Substitutions in a minibinder against PqqD

The target is the pyrroloquinoline quinone biosynthesis peptide chaperone PqqD, from Alphaproteobacteria.

Target sequence: MTALRERAVVSLRSVPSLPKHVRIQYDPLRQAFAVLSPEKIFWPNDVSLDILRRCDGRSTVGDIIAGLAADYEAEQEAVATDVIAFLQEWSDKLLVRL

Starting binder sequence: GREMTAEEIIEFLRENGEEFIKSNPPERLLRSLLRRALRAESYEEAKRLARKLFGNYFFDSPEEAEEFFREGREALQ

Modelled complex:
């Protein structure tokens, strides 16, 4: 079975960004940051927000992993597993561009 | 509530942290925060880590979180 278009697959060299139709916005009533898209609103936790905020279209996934590993005092392999899985899922939902 | 001791705070983290982590990706980053929170040696570090870990699910406001961890850290000493 052949897909009609190629799925974007996360790699360490990907340079992720938020698409134009997706934005992070503070909601003062809920005192939380939302991710707004045309179809739904998402309420990511602070760790997910840390990943999303680093998706600036200038940092590679490798750079993001290294920064988070330092900030979280976590092993780089564990952080890589989390970040790659997170970014793949959000890219599949069209919430992150790779 | 506000009357929880530091031991009760640490017990809450131990009893609920793993289940919270399983329900909320990214699991490994959250677990790193939990480990550091359980071994924190100062109120400021414990507060910072707990806020990152639980966000608004654990505390209704920054003021409530600060009070909670202050009381907890004092009780552990």
């Amino acid at each position: 079975m052949t897909a009609l278009r190629e799925r974007a697959v996360v790699s360490l060299r990907s340079v992720p960004s938020l698409p134009k139709h997706v934005r992070i916005q503070y909601d003062p009533l809920r005192q939380a940051f939302a991710v707004l898209s045309p179809e739904k609103i998402f309420w990511p936790n602070d760790v997910s927000l840390d990943i999303l905020r680093r998706c600036d279209g200038r940092s590679t996934v490798g750079d993001i992993i290294a920064g988070l590993a330092a900030d979280y005092e976590a092993e780089q392999e564990a952080v890589a597993t989390d970040v790659i899985a997170f970014l793949q899922e959000w890219s599949d939902k069209l919430l992150v561009r790779l | 509530g506000r009357e929880m001791t530091a031991e009760e705070i640490i017990e809450f983290l131990r009893e609920n942290g793993e289940e919270f982590i399983k329900s909320n990706p990214p699991e490994r980053l959250l677990r790193s925060l939990l480990r550091r929170a359980l071994r924190a040696e100062s109120y400021e570090e414990a507060k910072r880590l707990a806020r990152k870990l639980f966000g608004n699910y654990f505390f209704d406001s920054p003021e409530e979180a600060e009070e909670f961890f202050r009381e907890g850290r004092e009780a552990l000493q």

All structures and binding effects here are computed estimates that await experimental confirmation.

Step 1. Glu27→Thr + Gly55→Ile changes a helix 2 residue that grazes target Asp82 and a loop residue that grazes target Asp46. The mutant is predicted to bind less avidly than the parent sequence, here the starting design. It has no reliable modelled placement, and the faint original contacts do not explain the loss.

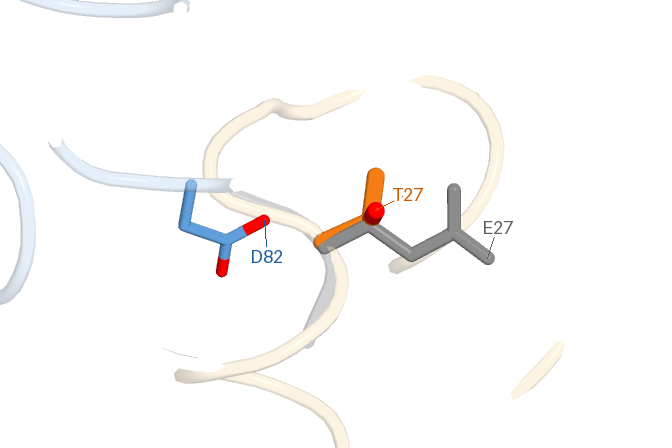
Glu27→Thr beside target Asp82, with the old side chain gray, the new one orange and the target blue. The close-ups each come from a single predicted structure, whose polar contacts are dashed; the text follows the consensus of the predictions, so the two can differ.

Step 2. In Asn24→Glu + Arg28→Ala + Leu30→Lys + Arg36→Met, the outgoing helix 2 arginines form salt bridges with target Asp82 and Glu73, Leu30 rests on target Val47, and Asn24 skims target Asn45. With these substitutions in place, the binder is predicted to underperform the parent sequence badly. No dependable complex emerges; losing both bridges while putting charge against a valine may be responsible.

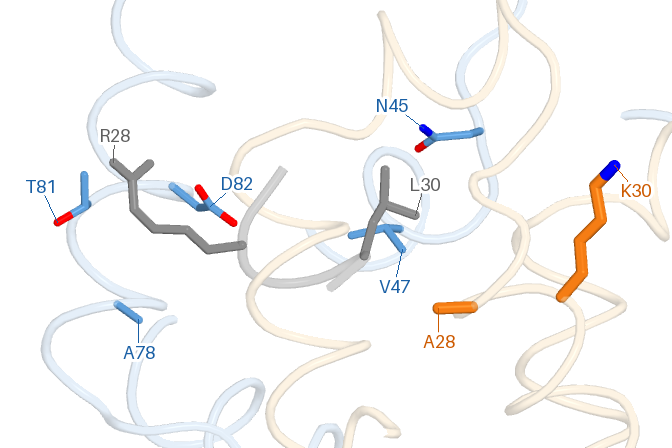
Arg28→Ala + Leu30→Lys, overlaid on the parent's pose, near target Val47 and Asp82.

Step 3. Pro26→Asp replaces the loop proline just before helix 2, which lies against target Val47 and Asp82. For predicted binding, this is very harmful. The new contacts are uncertain, but a carboxylate would plausibly repel that aspartate and suit the valine poorly.

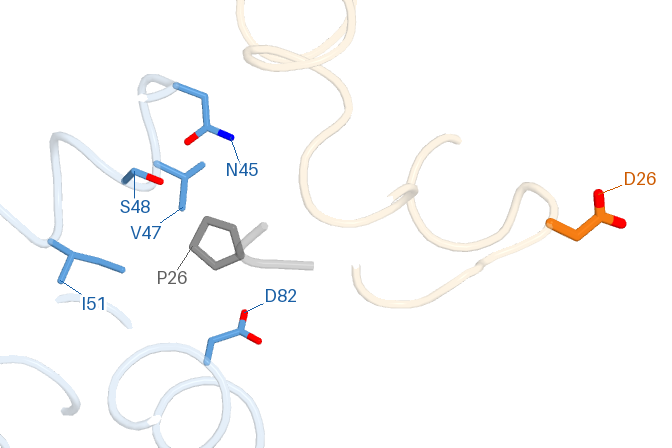
Pro26→Asp, overlaid on the parent's pose, near target Val47, Ser48 and Asp82.

Step 4. Pro26→Lys + Arg28→Tyr + Leu30→Ser + Ser32→Asp alters three residues covering target Val47 and Asp82, plus a serine hydrogen-bonded to the backbone of target Tyr72. This binder is computed to bind more weakly than the parent sequence. Its position is unresolved, though stripping nonpolar cover from target Val47 could contribute.

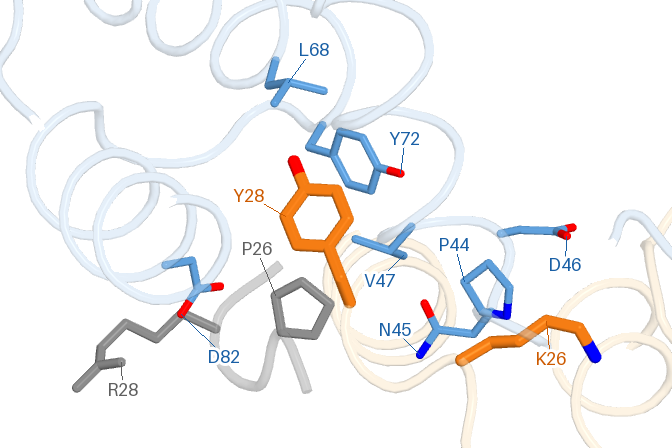
Pro26→Lys + Arg28→Tyr, overlaid on the parent's pose, with target Val47, Tyr72 and Asp82.

Step 5. Glu27→Phe + Asn56→His changes two peripheral residues, one brushing target Asp82, the other target Arg30, Gln31 and Ala32. The prediction reads as a probable loss in affinity. No trustworthy bound structure is available to show why.

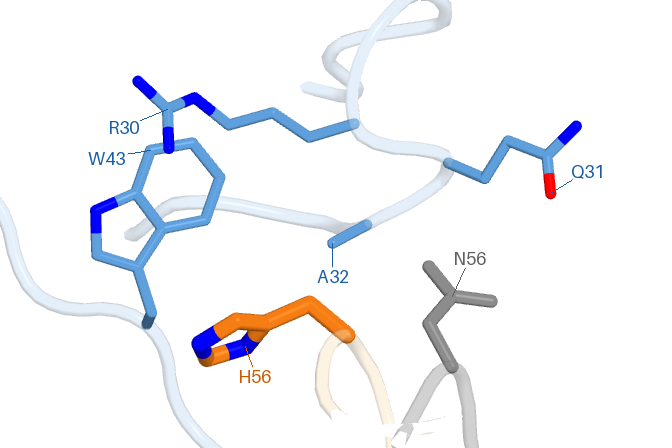
Asn56→His near target Arg30, Gln31 and Ala32.

Step 6. Leu30→Met exchanges a helix 2 side chain that leans on target Val47. The mutant is expected to bind far more avidly and becomes the parent sequence. Methionine touches the same valine, so its flexible, unbranched chain may simply fit that surface better.

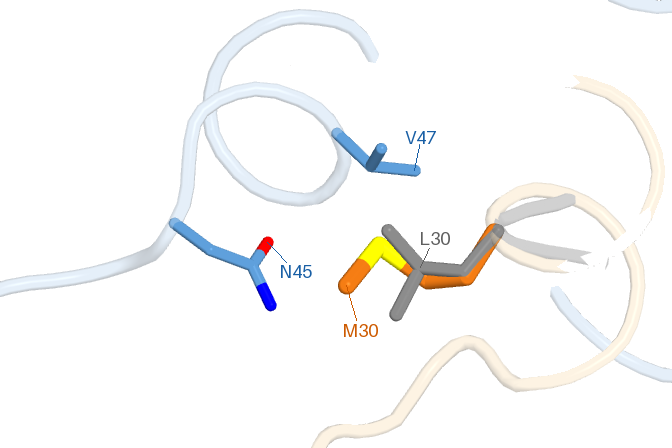
Leu30→Met beside target Asn45 and Val47.

Step 7. In Glu27→Asn + Ser32→Thr + Leu33→Lys + Lys52→Arg, the first two positions currently make only glancing contacts. Leu33 and helix 3's Lys52 press against target Tyr72, and the lysine pairs with target Asp50. So altered, the binder falls far short of the parent sequence in predicted binding. It finds no convincing placement; charge replacing Leu33 is one possible cause among four.

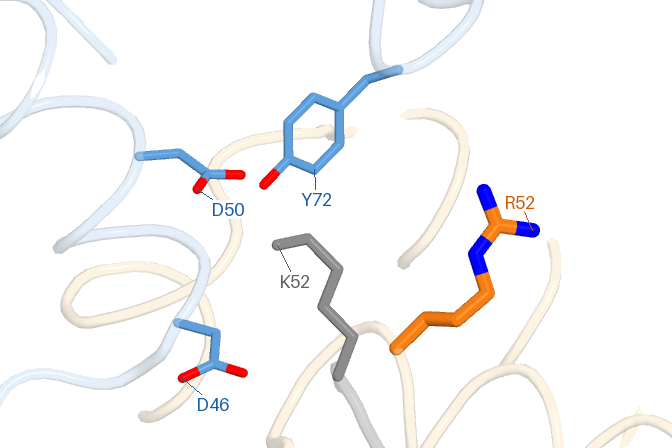
Lys52→Arg, overlaid on the parent's pose, near target Asp46, Asp50 and Tyr72.

Step 8. Ser32→Ala + Tyr43→Arg replaces a serine grazing target Tyr72 and Ala74 and a helix 3 tyrosine with no lasting target contact. For modelled binding, the pair is beneficial, and both are kept. Neither residue gains contacts, but binder Leu29 reaches target Ile51 and Lys52 adds a salt bridge to target Asp46, while Arg36 loses its bridge to target Glu73. The interface may have settled differently, through either substitution.

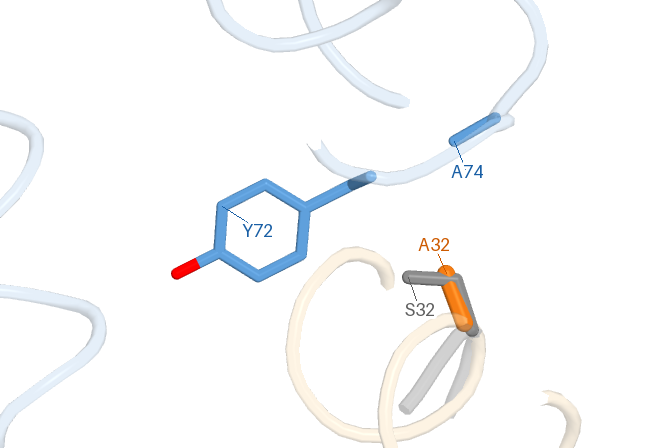
Ser32→Ala beside target Tyr72 and Ala74.

Step 9. Pro26→Asn + Met30→Lys + Asn56→Lys + Tyr57→Arg changes two residues on target Val47, an asparagine now hydrogen-bonded to the backbone of target Arg30, and a tyrosine without a steady partner. This binder is predicted to bind more weakly than the parent sequence. Asn26 and Lys30 still touch the valine, Asn26 hydrogen-bonds to target Ser48, and Lys56 trades the backbone bond for contact with target Gln31. Losses elsewhere may outweigh the additions: binder Pro25's backbone bond to target Asn45, the packing against target Ile51 and the bridge to target Asp46.

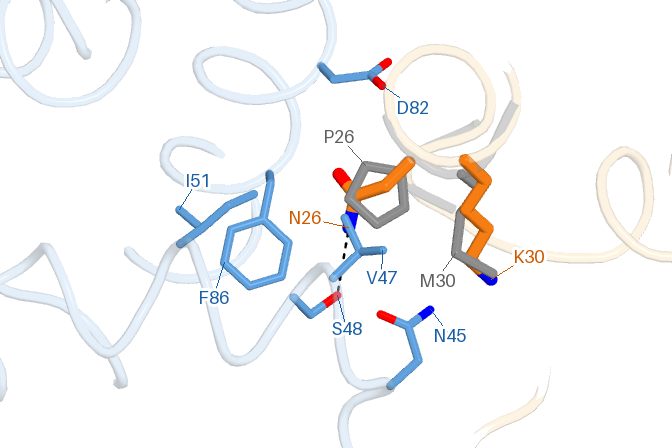
Pro26→Asn + Met30→Lys near target Asn45, Val47 and Ser48.

Step 10. Pro26→Asn + Arg28→Tyr replaces the proline on target Val47 and Asp82 and the arginine lying along target Ala78, Thr81 and Asp82. The prediction suggests no real difference in affinity, so the parent sequence stays. Asn26 adds target Ser48 and Phe86 as partners, while Tyr28 keeps the arginine's packing and backbone hydrogen bond. These additions, with a new Glu27 backbone bond to target Asp82, may offset the lost salt bridge and the lost bond to target Asn45.

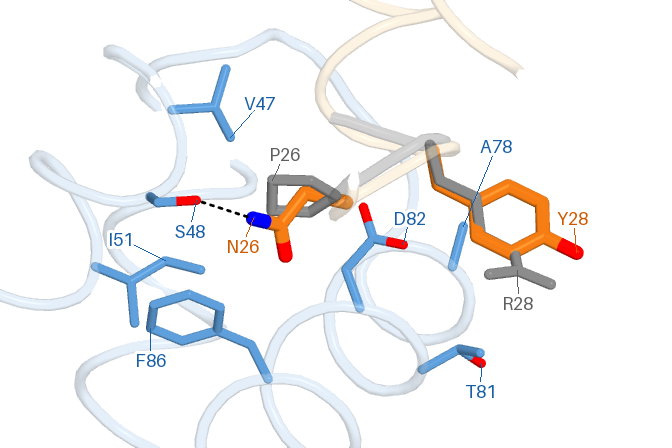
Pro26→Asn + Arg28→Tyr with target Val47, Ser48, Asp82 and Phe86.

Step 11. Leu29→Ile + Leu33→Ser changes two helix 2 leucines. Both touch target Tyr72, and binder Leu29 also nestles among target Val47, Ile51, Val79 and Asp82. The mutant is expected to bind far less avidly than the parent sequence. No clear binding mode remains, perhaps because reshaping one leucine and shrinking the other leaves this hydrophobic patch poorly filled.

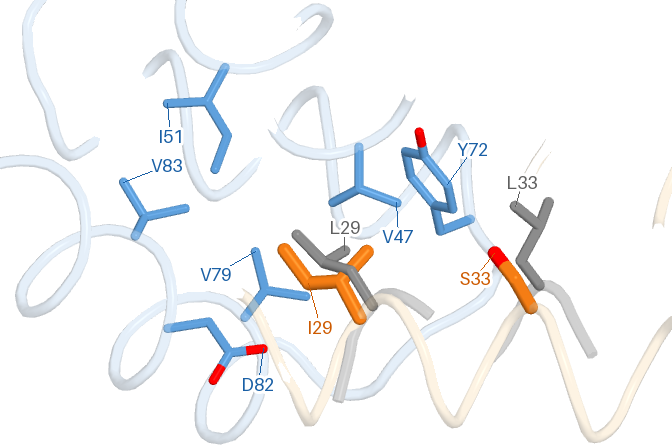
Leu29→Ile + Leu33→Ser among target Val47, Ile51, Tyr72 and Val79.

Step 12. Arg28→Asn + Lys52→His replaces the residues salt-bridged to target Asp82 and to target Asp46 and Asp50, respectively. With both in place, the binder matches the parent sequence in predicted binding and is not adopted. Asn28 hydrogen-bonds to target Asp82 and the Ala78 backbone, and His52 to target Asp50 and Tyr72. Hydrogen bonds can apparently stand in for these charge pairs.

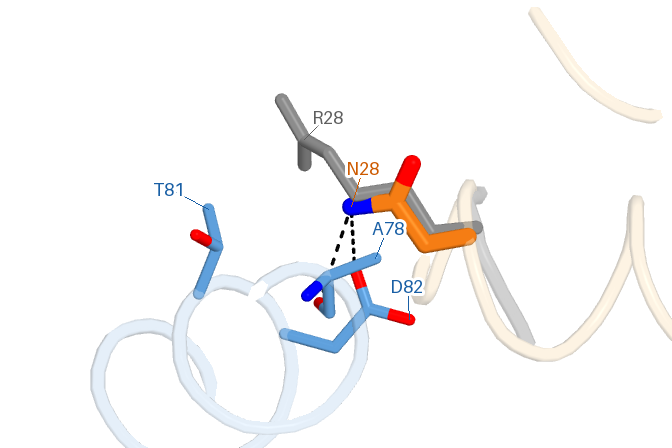
Arg28→Asn beside target Ala78, Thr81 and Asp82.

Step 13. Asn56→Pro changes the loop residue bonded to the backbone of target Arg30. For computed binding, this is inconsequential, and the parent sequence stands. Proline makes no persistent contact, suggesting that the bond contributes little.

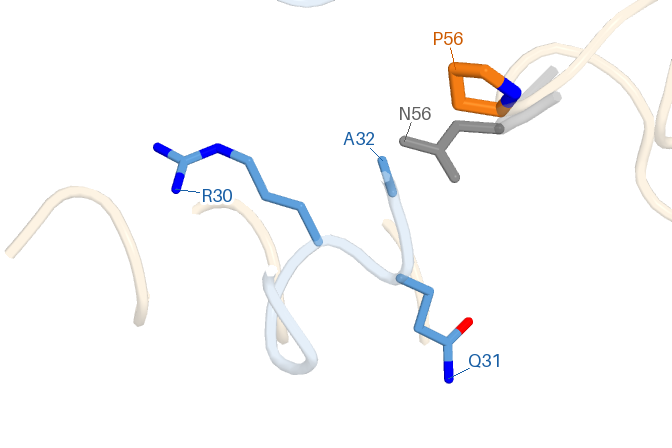
Asn56→Pro near target Arg30, Gln31 and Ala32.

Step 14. Glu27→Asn alters a residue that only brushes target Asp82. This binder is predicted to bind much more weakly than the parent sequence. It cannot be placed reliably, and contacts do not explain the drop. Glutamate may stabilize the first turn of helix 2, which would also fit the losses in steps 1, 5 and 7.

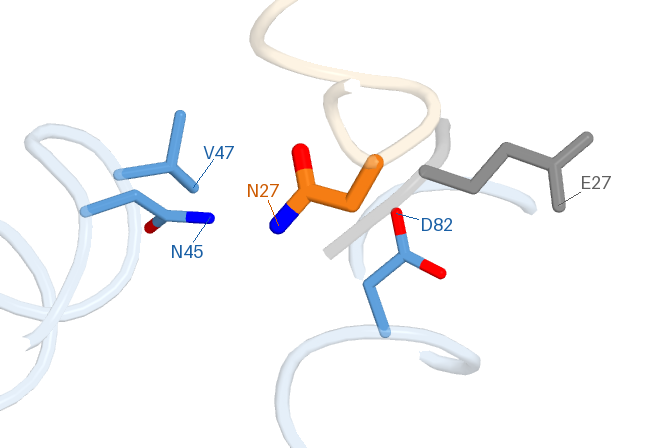
Glu27→Asn with target Asn45, Val47 and Asp82.

Step 15. Arg28→Val + Met30→Ile + Lys52→Arg + Asn56→Glu changes, in order, partners of target Asp82, Val47, the Asp46 and Asp50 pair, and Arg30. The prediction points to a large loss in affinity. The complex is ill defined; two β-branched residues could strain helix 2, but no substitution is isolated.

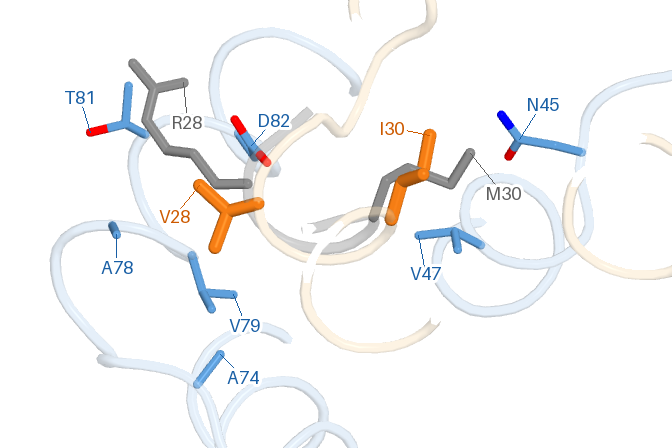
Arg28→Val + Met30→Ile, overlaid on the parent's pose, near target Val47, Ala78 and Asp82.

Step 16. Ile21→Val + Ser23→Asn + Glu41→Lys + Ala75→Met changes residues in helix 1, a loop and helix 4, none in steady contact with the target. The mutant is predicted to bind more avidly, and all four enter the parent sequence. Met75 now reaches target Leu29, a hydrophobic contact that could explain the gain, although the other three may contribute.

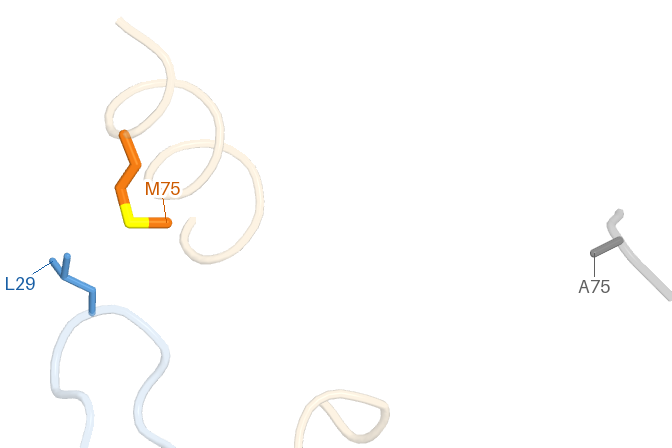
Ala75→Met beside target Leu29, with the old binder overlaid on the new pose.

Step 17. Asn24→Ser + Arg28→Val + Leu29→Val + Leu33→Phe alters a light contact with target Asn45, the arginine on target Asp82, and both leucines on target Tyr72. Carrying these, the binder is expected to underperform the parent sequence severely. No credible arrangement emerges, possibly because valine underfills the hydrophobic patch while phenylalanine crowds it.

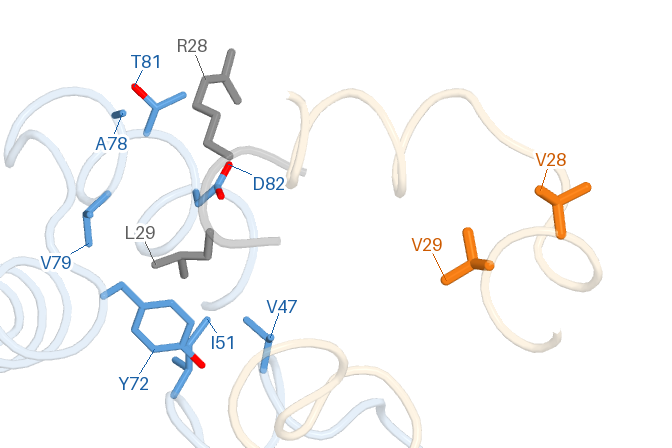
Arg28→Val + Leu29→Val, overlaid on the parent's pose, among target Val47, Ile51, Tyr72 and Asp82.

Step 18. Arg36→His + Lys52→His replaces an arginine that hydrogen-bonds to the backbone of target Asp71 and lies against target Tyr72 and Glu73, and the lysine bridging target Asp46 and Asp50. For predicted binding, the pair is very harmful. His36 retains only target Glu73, His52 only target Asp46, and Met75 leaves target Leu29. Since His52 is tolerated in step 12, losing Arg36's reach seems the likelier cause, though here His52 also lacks its earlier hydrogen bonds.

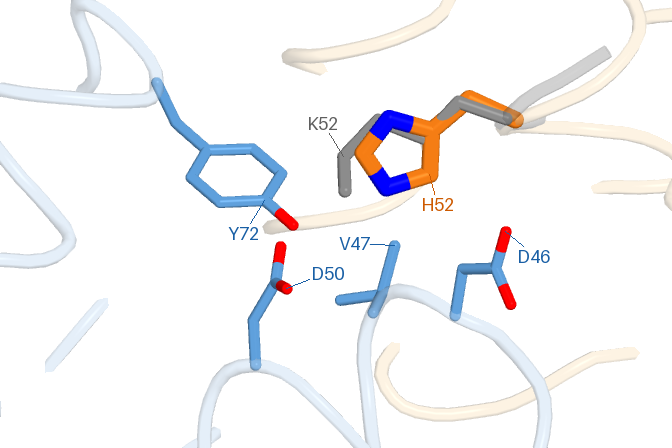
Lys52→His near target Asp46, Asp50 and Tyr72.

The best design comes from step 16 and is predicted to bind far better than the start, with a confidently modelled interface. It carries Ile21→Val + Ser23→Asn + Leu30→Met + Ser32→Ala + Glu41→Lys + Tyr43→Arg + Ala75→Met.

Final binder sequence: GREMTAEEIIEFLRENGEEFVKNNPPERLMRALLRRALRAKSREEAKRLARKLFGNYFFDSPEEAEEFFREGREMLQ

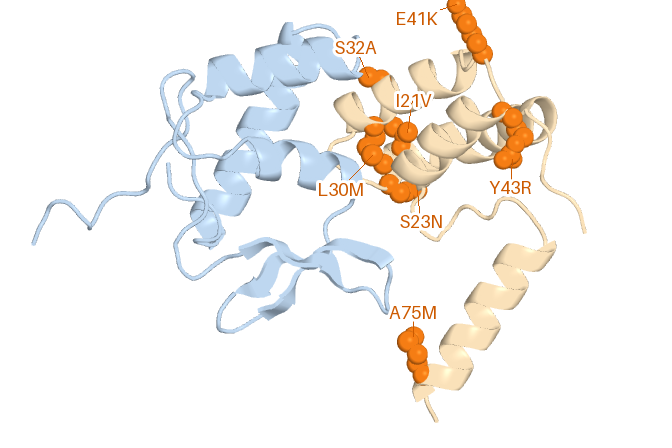
The final complex, with the target pale blue, the binder pale orange and side chains that differ from the start as orange spheres.

The predictions favor a hydrophobic center on helix 2: leucines at binder positions 29 and 33 covering the patch of target Val47, Ile51, Tyr72 and Val79, and methionine at 30, the only gain traced to one substitution. Binder Pro26 adjoins this center, and Met75 may usefully extend the interface to target Leu29.

Around the center, they favor basic or hydrogen-bonding partners for the target's acids: binder Arg28 for target Asp82, Lys52 for target Asp46 and Asp50, Arg36 for the backbone of target Asp71, and Arg39, which pairs with target Glu73 in the final model. In some combinations, binder position 28 accepts tyrosine or asparagine, 26 accepts asparagine and 52 accepts histidine. The predictions argue against aspartate at 26 and against replacing Glu27, despite its faint contact. Less certainly, because these changes come only in groups, they disfavor polar side chains at 30 or 33, β-branched ones at 28 to 30, and replacing Arg36.